# Reading the interface between a minibinder and SoxG

The starting design is a 67-residue minibinder with two helices, set against SoxG, the gamma subunit of sarcosine oxidase from Rhodobacterales.

Target sequence: MLNLQTITPLWGETPRVDRFNGLTITEVPNQALASLALRKGREDEGRKAAEAMLGFALPEVGRHAAEGLYAASWFAQDQWLISAETSEHELMSYQLVDAVAGLASVTEQTDGWCRFDLEGMCRGVFERLSGVNLAAMEAGSATRALLEHLSCMVICFETASHYSVLGPRSYARSLHHALVTAARSAL

Starting binder sequence: GNNMTKEEILKEIERLEAEEEVLFPQIKEAYKKVQETGSPEDFIKYNNLLKRLDDVMEEFEELGQQL

Here is the predicted structure of the unmutated complex.
């Protein structure tokens, strides 16, 4: 019988991979996520405390930064989505709470998101799913966008060719279906 | 009172549909500006428009559940 020790947002035993002519879509599970929001009147203190743990400066508006064990994506004014890429960081939000010591607000987000990485010919996929030109995003940028009807965070690593799409975890199957259907139509 | 009739709900849905039609081109143009300038002000404007669209979509869902 199947090994059920790991269940992804798509209810599979292993992360889903879909390959098309010139594009690969990969489910990326097991990422620790937390939101960080600076408190009004404490912005400088909260920022310094968070940056001391992260080891890098929080990115500017619309940007993504990653170094060592952590990444941060600008989400909204004075707010970032913080991520860690290891299974051993499942308690990252508690570590961040300790680090900011009340100078900023931290909310656990790991179970709120699913993630799909796109590598290859992404233009046709985004043109079919979004009303804004995500394919033209600069490398290192991050923005919110609707993909069909789903509020997503989109991070660009390489213009038109390498992205992460984070969407609501409860709609992981709908997001995956949209991505695959668009890829099948475009490629 | 405070409870909406079916007619009031349908009229509010129509208003939200009209707002949505205006928002989509505004969002598209705001994102073009972000890509042309890269300025923080243009990003914040785009983000606020997208937030308003999210709110409109949520209001649609809430009103639809009352029908």
């Amino acid at each position: 019988m199947l090994n059920l020790q790991t269940i992804t947002p798509l209810w599979g035993e292993t992360p889903r991979v879909d390959r098309f002519n010139g594009l690969t879509i990969t489910e990326v599970p097991n990422q620790a996520l937390a939101s960080l929001a600076l408190r009004k009147g404490r912005e400088d203190e909260g920022r310094k405390a968070a940056e001391a743990m992260l080891g890098f400066a929080l990115p500017e508006v619309g940007r993504h930064a990653a170094e060592g064990l952590y990444a941060a994506s600008w989400f909204a004014q004075d707010q970032w989505l913080i991520s860690a890429e290891t299974s051993e960081h499942e308690l990252m939000s508690y570590q961040l709470v300790d680090a900011v010591a009340g100078l900023a607000s931290v909310t656990e987000q790991t179970d709120g998101w699913c993630r799909f990485d796109l590598e290859g010919m992404c233009r046709g996929v985004f043109e079919r799913l979004s009303g804004v030109n995500l394919a033209a995003m600069e490398a290192g940028s991050a923005t919110r966008a609707l993909l069909e009807h789903l509020s997503c965070m989109v991070i660009c690593f390489e213009t038109a060719s390498h992205y992460s799409v984070l969407g609501p975890r409860s709609y992981a199957r709908s997001l995956h279906h949209a991505l695959v259907t668009a890829a099948r139509s475009a490629l | 009172g405070n409870n909406m009739t079916k007619e009031e709900i349908l009229k509010e849905i129509e208003r939200l549909e009209a707002e949505e039609e205006v928002l989509f081109p505004q969002i598209k143009e705001a994102y073009k500006k972000v890509q042309e300038t890269g300025s923080p002000e243009d990003f914040i404007k785009y983000n606020n428009l997208l937030k308003r669209l999210d709110d409109v979509m949520e209001e649609f869902e809430e009103l639809g559940q009352q029908l």

Helix 2 supplies most of the interface. Its Pro40 and Phe43 rest on target Val61, while Tyr46, Asn47, Leu50 and Asp54 cross the target strands bearing Trp74 and Arg144. Farther along, Met57 reaches target His149. From helix 1, Tyr31 leans on the target loop around Val132.

All structures and outcomes here are computed rather than measured, with each change judged by how a model scores the predicted interface. Each mutant is built on and compared with the best design so far, called the reference. Residues belong to the binder unless marked as the target's.

## 1. P40K

What happens when lysine replaces Pro40, near the start of helix 2?

Prediction: P40K is computed to be favorable and is carried forward. Lysine touches target Val61 just as proline did, but contacts shift elsewhere: Phe43 gains target Thr143 and Asn47 hydrogen-bonds to the backbone of target Arg144, while Met57 leaves target His149. Removing proline may let the helix settle differently.

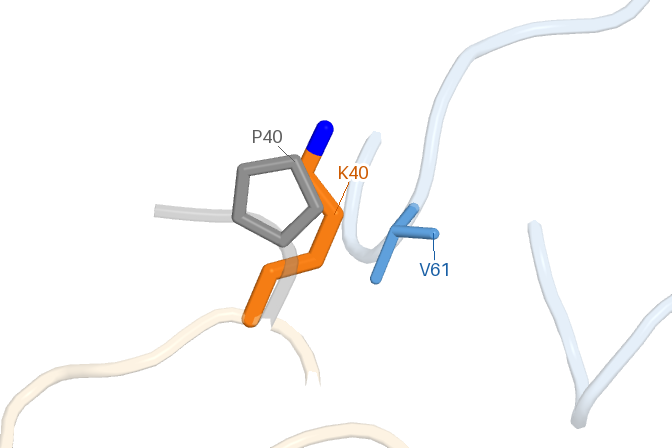
P40K beside target Val61, with the old side chain gray, the new one orange and the target blue. These views use one predicted model apiece and draw its polar contacts as dashes; the text counts only contacts that most of the models share.

## 2. E61F

How does phenylalanine fare in place of Glu61, toward the far end of helix 2?

Prediction: E61F is predicted to diminish binding, so the reference stands. The ring lies against target Ser170 and Tyr171, which glutamate only grazed. However, Asn48 loses its hydrogen bond to the backbone of target Gln77, and Lys51 leaves target Ala76. The local gain may come at the expense of the middle of the helix.

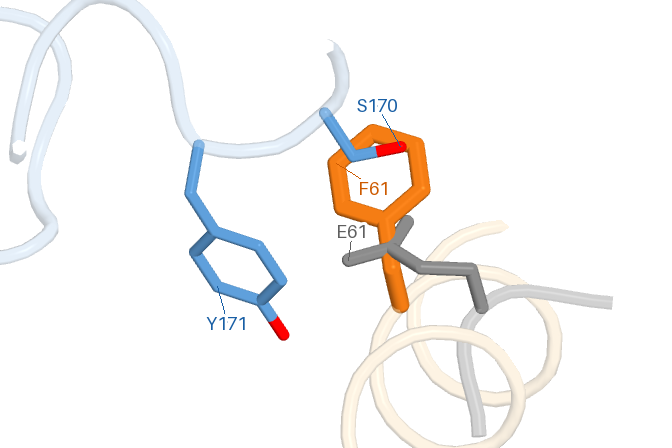
E61F with target Ser170 and Tyr171.

## 3. M57Q

Does it matter if Met57 in helix 2 becomes a polar glutamine?

Prediction: M57Q is predicted to be harmless, but brings no gain and is not kept. Methionine's packing against target Tyr171 gives way to glancing contact with target His149 and Ser151, suggesting that this packing contributes little.

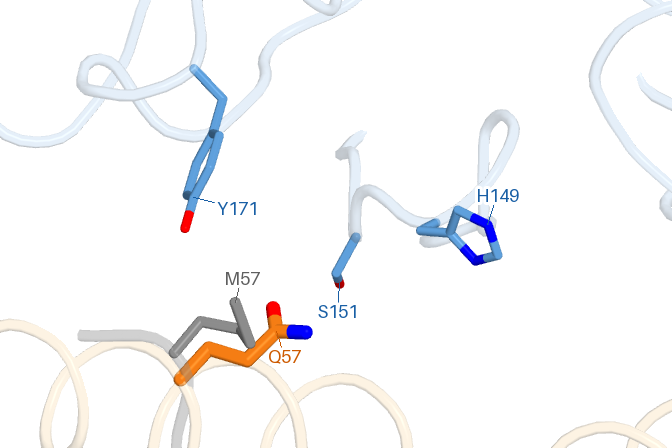
M57Q with target His149, Ser151 and Tyr171.

## 4. F43Y

What does adding a hydroxyl to Phe43 in helix 2 do?

Prediction: F43Y scores about level with the reference, which stays. Tyrosine keeps target Val61 and Trp74 but trades packing on target Gly62 and Thr143 for a hydrogen bond to the backbone of target Arg144. Asn47 loses its own bond to that backbone, so the changes may cancel.

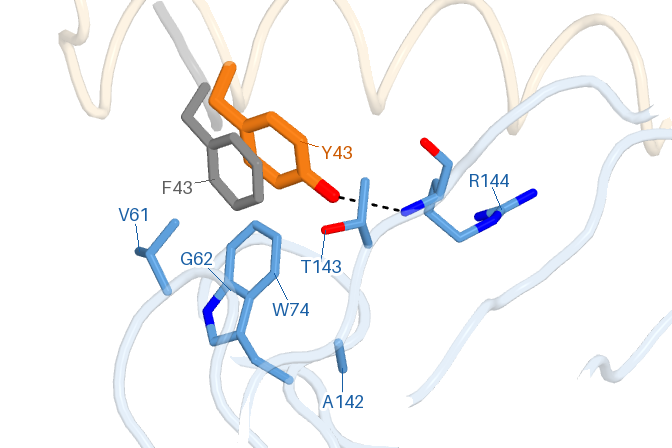
F43Y among target Val61, Gly62, Trp74, Thr143 and Arg144.

## 5. K51I

What follows when Lys51, midway along helix 2, becomes isoleucine?

Prediction: K51I is predicted to boost binding and joins the reference. Lysine lay against target Phe75 and Ala76, whereas isoleucine rests on target Arg144. Asn47 now hydrogen-bonds to that arginine's side chain and to the backbone of target Phe75. A nonpolar neighbor plausibly suits the arginine better than another positive charge.

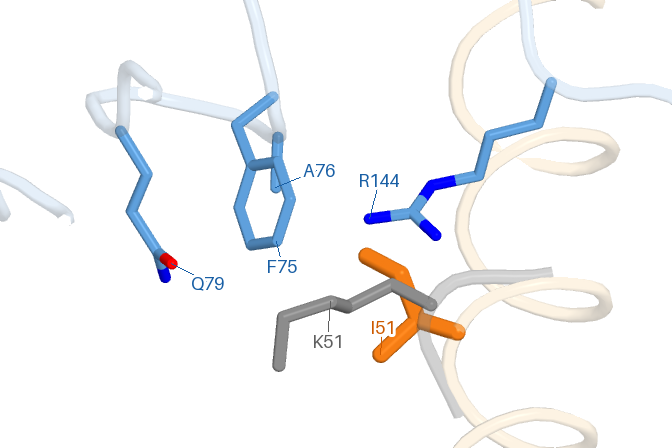
K51I with target Phe75, Ala76 and Arg144.

## 6. I27M and Y31M

How does the design respond to a pair of methionines in helix 1?

Prediction: I27M with Y31M is inferior by the score and is dropped. Position 27 still skims target Leu146, and position 31 still meets target Val132. Elsewhere, Asp54 loses its salt bridge to target Arg144. Flexible methionines may support the helices less firmly, but neither substitution can be blamed individually.

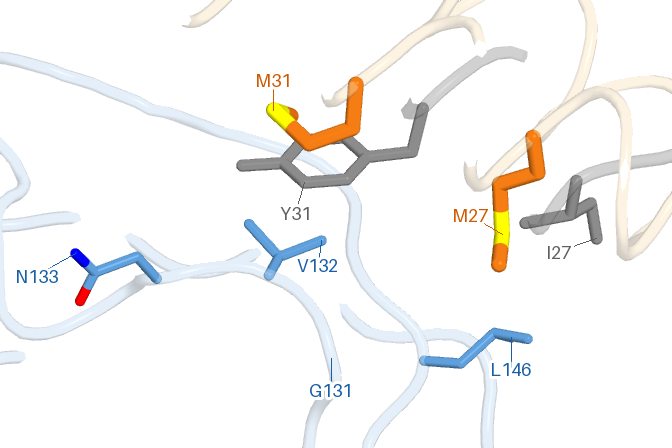
I27M and Y31M with target Val132, Asn133 and Leu146.

## 7. M57Q

What does glutamine at position 57 do with Ile51 in place?

Prediction: Here M57Q is predicted to be advantageous, and it is kept. Where methionine packed against target Tyr171, Gln57 hydrogen-bonds to that residue through its own backbone, and its side chain bonds to the backbone of target His149. These bonds may anchor the helix to the target loops. The Asp54 salt bridge to target Arg144 disappears, so it seems dispensable. Only K51I separates this from mutant 3, showing how context can change an outcome.

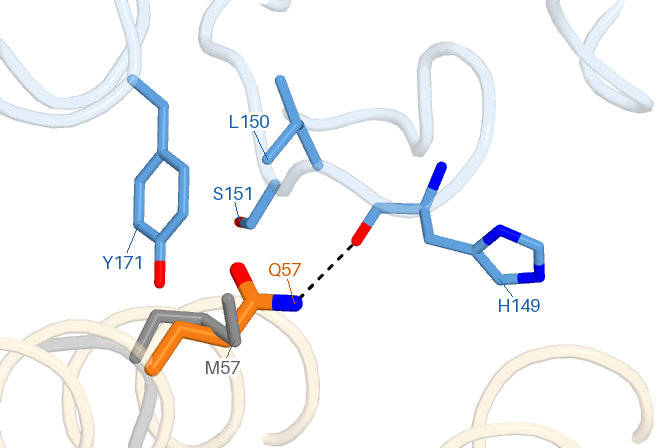
M57Q with target His149, Leu150, Ser151 and Tyr171.

## 8. G64E

Does replacing Gly64 with glutamate, near the end of helix 2, change anything?

Prediction: G64E is computed to be neutral and is not adopted. Neither residue keeps a lasting contact with the target. Glutamate generally suits helices better than glycine, but no benefit shows here.

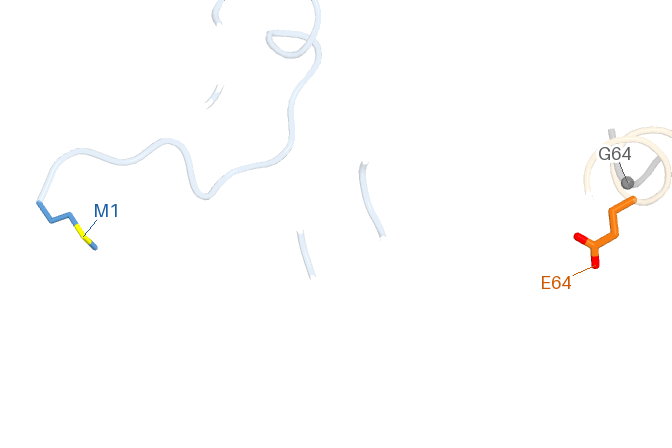
G64E with target Met1.

## 9. L50V

What is the effect of shortening Leu50, in the center of helix 2, to valine?

Prediction: L50V is predicted to be harmful, so leucine stays. Leucine spans target Arg144, Ala145 and Leu146, and its backbone hydrogen-bonds to target Ser151. Valine retains only the arginine contact, probably because it is too short to cover this stretch of strand.

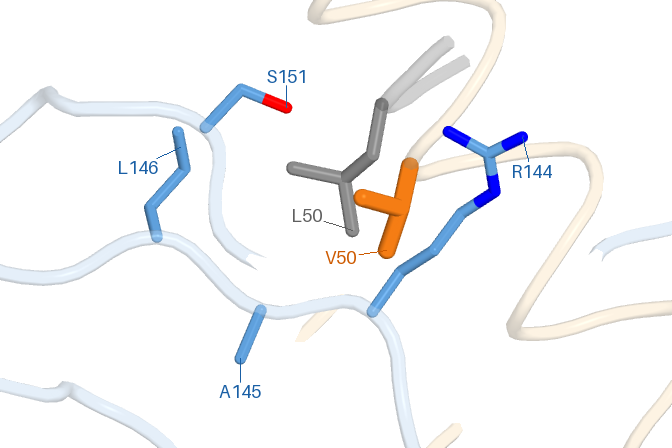
L50V with target Arg144, Ala145, Leu146 and Ser151.

## 10. L53V and E61F

How does Phe61 fare when Leu53, also in helix 2, becomes valine?

Prediction: L53V with E61F is superior by the score and becomes the reference. Both old residues made only marginal contact. Now Val53 sits against target Ser151, Phe61 covers target Ser170 and Tyr171, and Gln57 adds a hydrogen bond to the backbone of target Ser151. The helix may fit these loops more closely. E61F alone was unfavorable, but that was before Ile51 and Gln57 arrived, so the reversal cannot be assigned to valine.

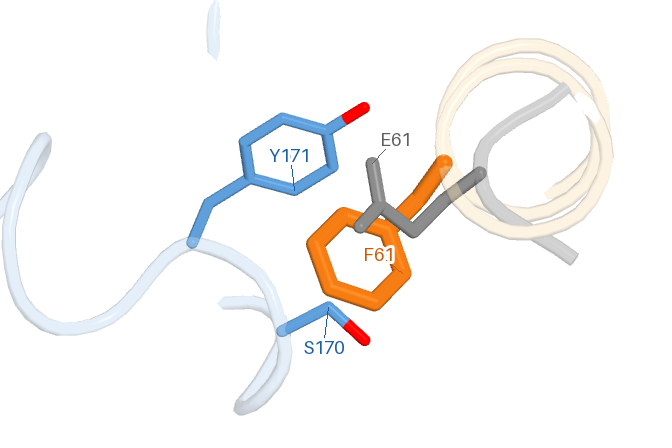
E61F beside target Ser170 and Tyr171.

## 11. N47Y and V53K

What happens with larger side chains at positions 47 and 53 of helix 2?

Prediction: N47Y with V53K is predicted to be severely damaging and is discarded. Asn47 hydrogen-bonded to the backbone of target Phe75 and the side chain of target Arg144. Tyrosine exchanges these bonds for broader packing and a bond to the arginine's backbone. Position 53 moves from target Ser151 to target Leu146 and His149.

Meanwhile, Lys40 loses a salt bridge it had formed with target Glu60, Phe43 leaves target Thr143, and Ile44 leaves target Val61. The added bulk may pry up the start of the helix, though either substitution could be responsible.

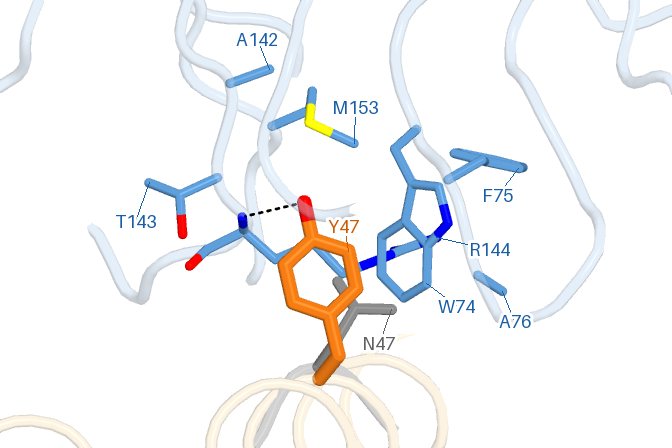
N47Y among target Trp74, Phe75, Thr143 and Arg144.

## 12. K32A

What comes of trimming Lys32 in helix 1 to alanine?

Prediction: K32A is predicted to be tolerated, with no gain, and the reference is unchanged. Neither side chain steadily engages the target, which probably explains the indifference.

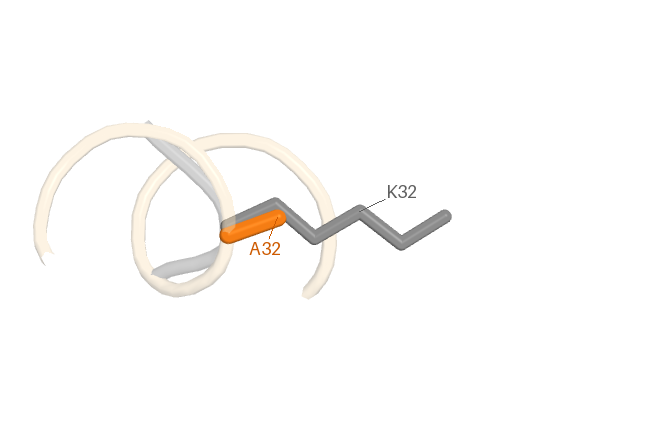
K32A, with no target residue near enough to draw.

## 13. D54G

How does the design fare without the side chain of Asp54 in helix 2?

Prediction: D54G is predicted to be helpful and is carried forward. By now aspartate only brushes target Ser151 and Pro168, and glycine just brushes the serine. No contact is gained, and Val53 and Gln57 lose some packing, so the contacts do not explain the result. One possibility is that a poorly paired charge was costly at the interface.

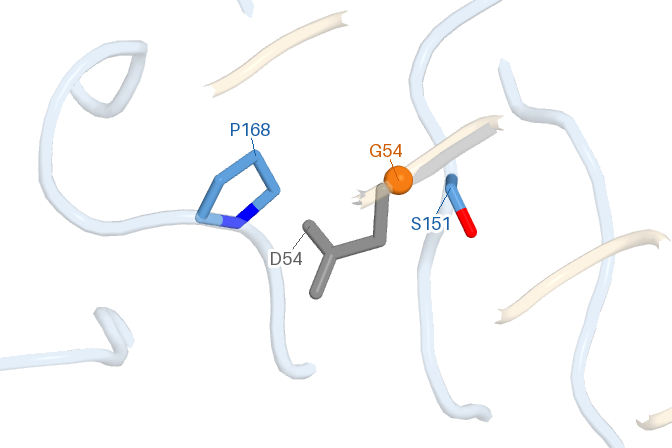
D54G with target Ser151 and Pro168.

## 14. K40A and F43Y

What if Lys40 becomes alanine while its helix neighbor Phe43 becomes tyrosine?

Prediction: K40A with F43Y makes little computed difference and is not retained. Alanine keeps target Val61 but cannot form the salt bridge to target Glu60. Tyrosine loses target Gly62 and adds hydrogen bonds to target Thr143 and the backbone of target Arg144. Either the effects offset each other or both are small.

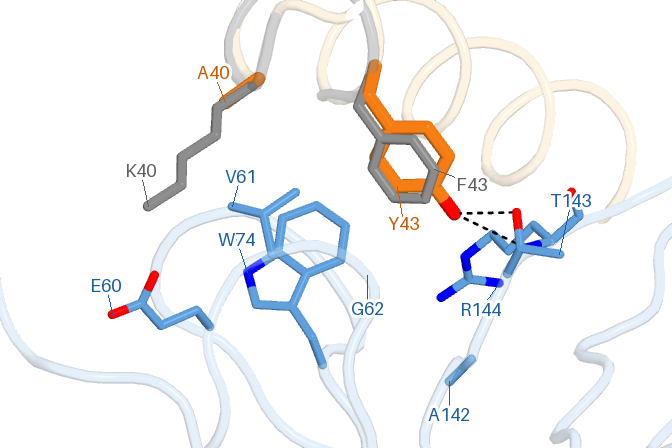
K40A and F43Y with target Glu60, Val61, Trp74, Thr143 and Arg144.

## 15. F60I

Does it matter if isoleucine replaces Phe60, late in helix 2?

Prediction: F60I is equivalent by the score, so phenylalanine remains. The ring only skirts target Tyr171, and isoleucine has no persistent contact, so there was apparently little to lose.

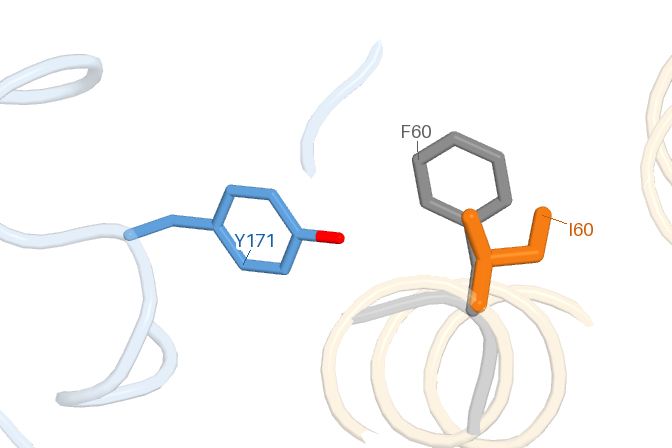
F60I with target Tyr171.

## 16. I44L and F61Y

What do conservative substitutions toward opposite ends of helix 2 produce?

Prediction: I44L with F61Y is computed to be neutral, leaving the reference in place. Leucine keeps target Trp74 while exchanging target Val61 for Gln77. Tyrosine covers target Ser170 and Tyr171 as phenylalanine did. Similar side chains seem to do similar work at both sites.

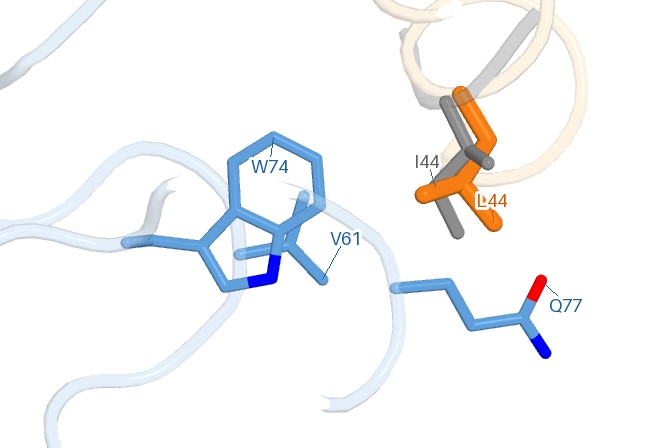
I44L with target Val61, Trp74 and Gln77.

## What SoxG wants from a binder

The best design overall is mutant 13, which carries P40K, K51I, L53V, D54G, M57Q and E61F. It is far superior to the start by the score, and its interface is predicted with confidence.

Final binder sequence: GNNMTKEEILKEIERLEAEEEVLFPQIKEAYKKVQETGSKEDFIKYNNLLIRVGDVQEEFFELGQQL

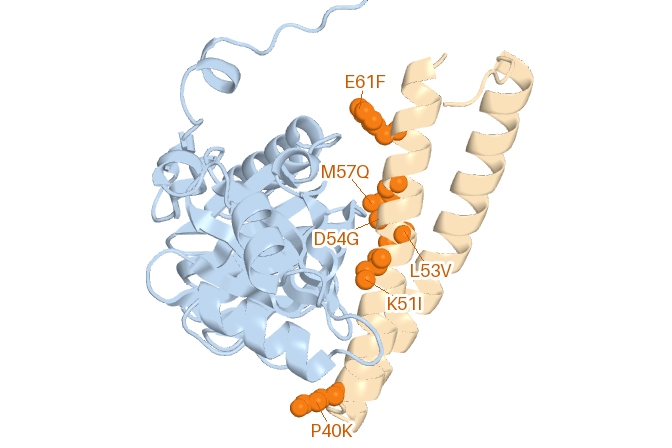
The final complex, with the target pale blue, the binder pale orange and side chains that differ from the start as orange spheres.

The predictions favor an interface carried by helix 2, supported from helix 1 by Phe24 and Ile27 on target Leu146 and Tyr31 on target Val132. Early in helix 2, they favor lysine over proline at 40, with an aromatic ring at 43 and a branched nonpolar residue at 44 against target Val61 and Trp74. Around target Arg144, they favor a compact hydrogen-bonding asparagine at 47, leucine's reach at 50 and a nonpolar isoleucine at 51. Toward the far end, the preferred combination is small residues at 53 and 54, glutamine at 57 bonding to the target's loop backbone, and an aromatic ring at 61 over target Ser170 and Tyr171.

The predictions argue against shortening Leu50, enlarging 47 and 53 together, and placing methionines at both 27 and 31. They also favor judging positions 57 and 61 in context, since the same substitutions fare differently as the rest of the helix changes.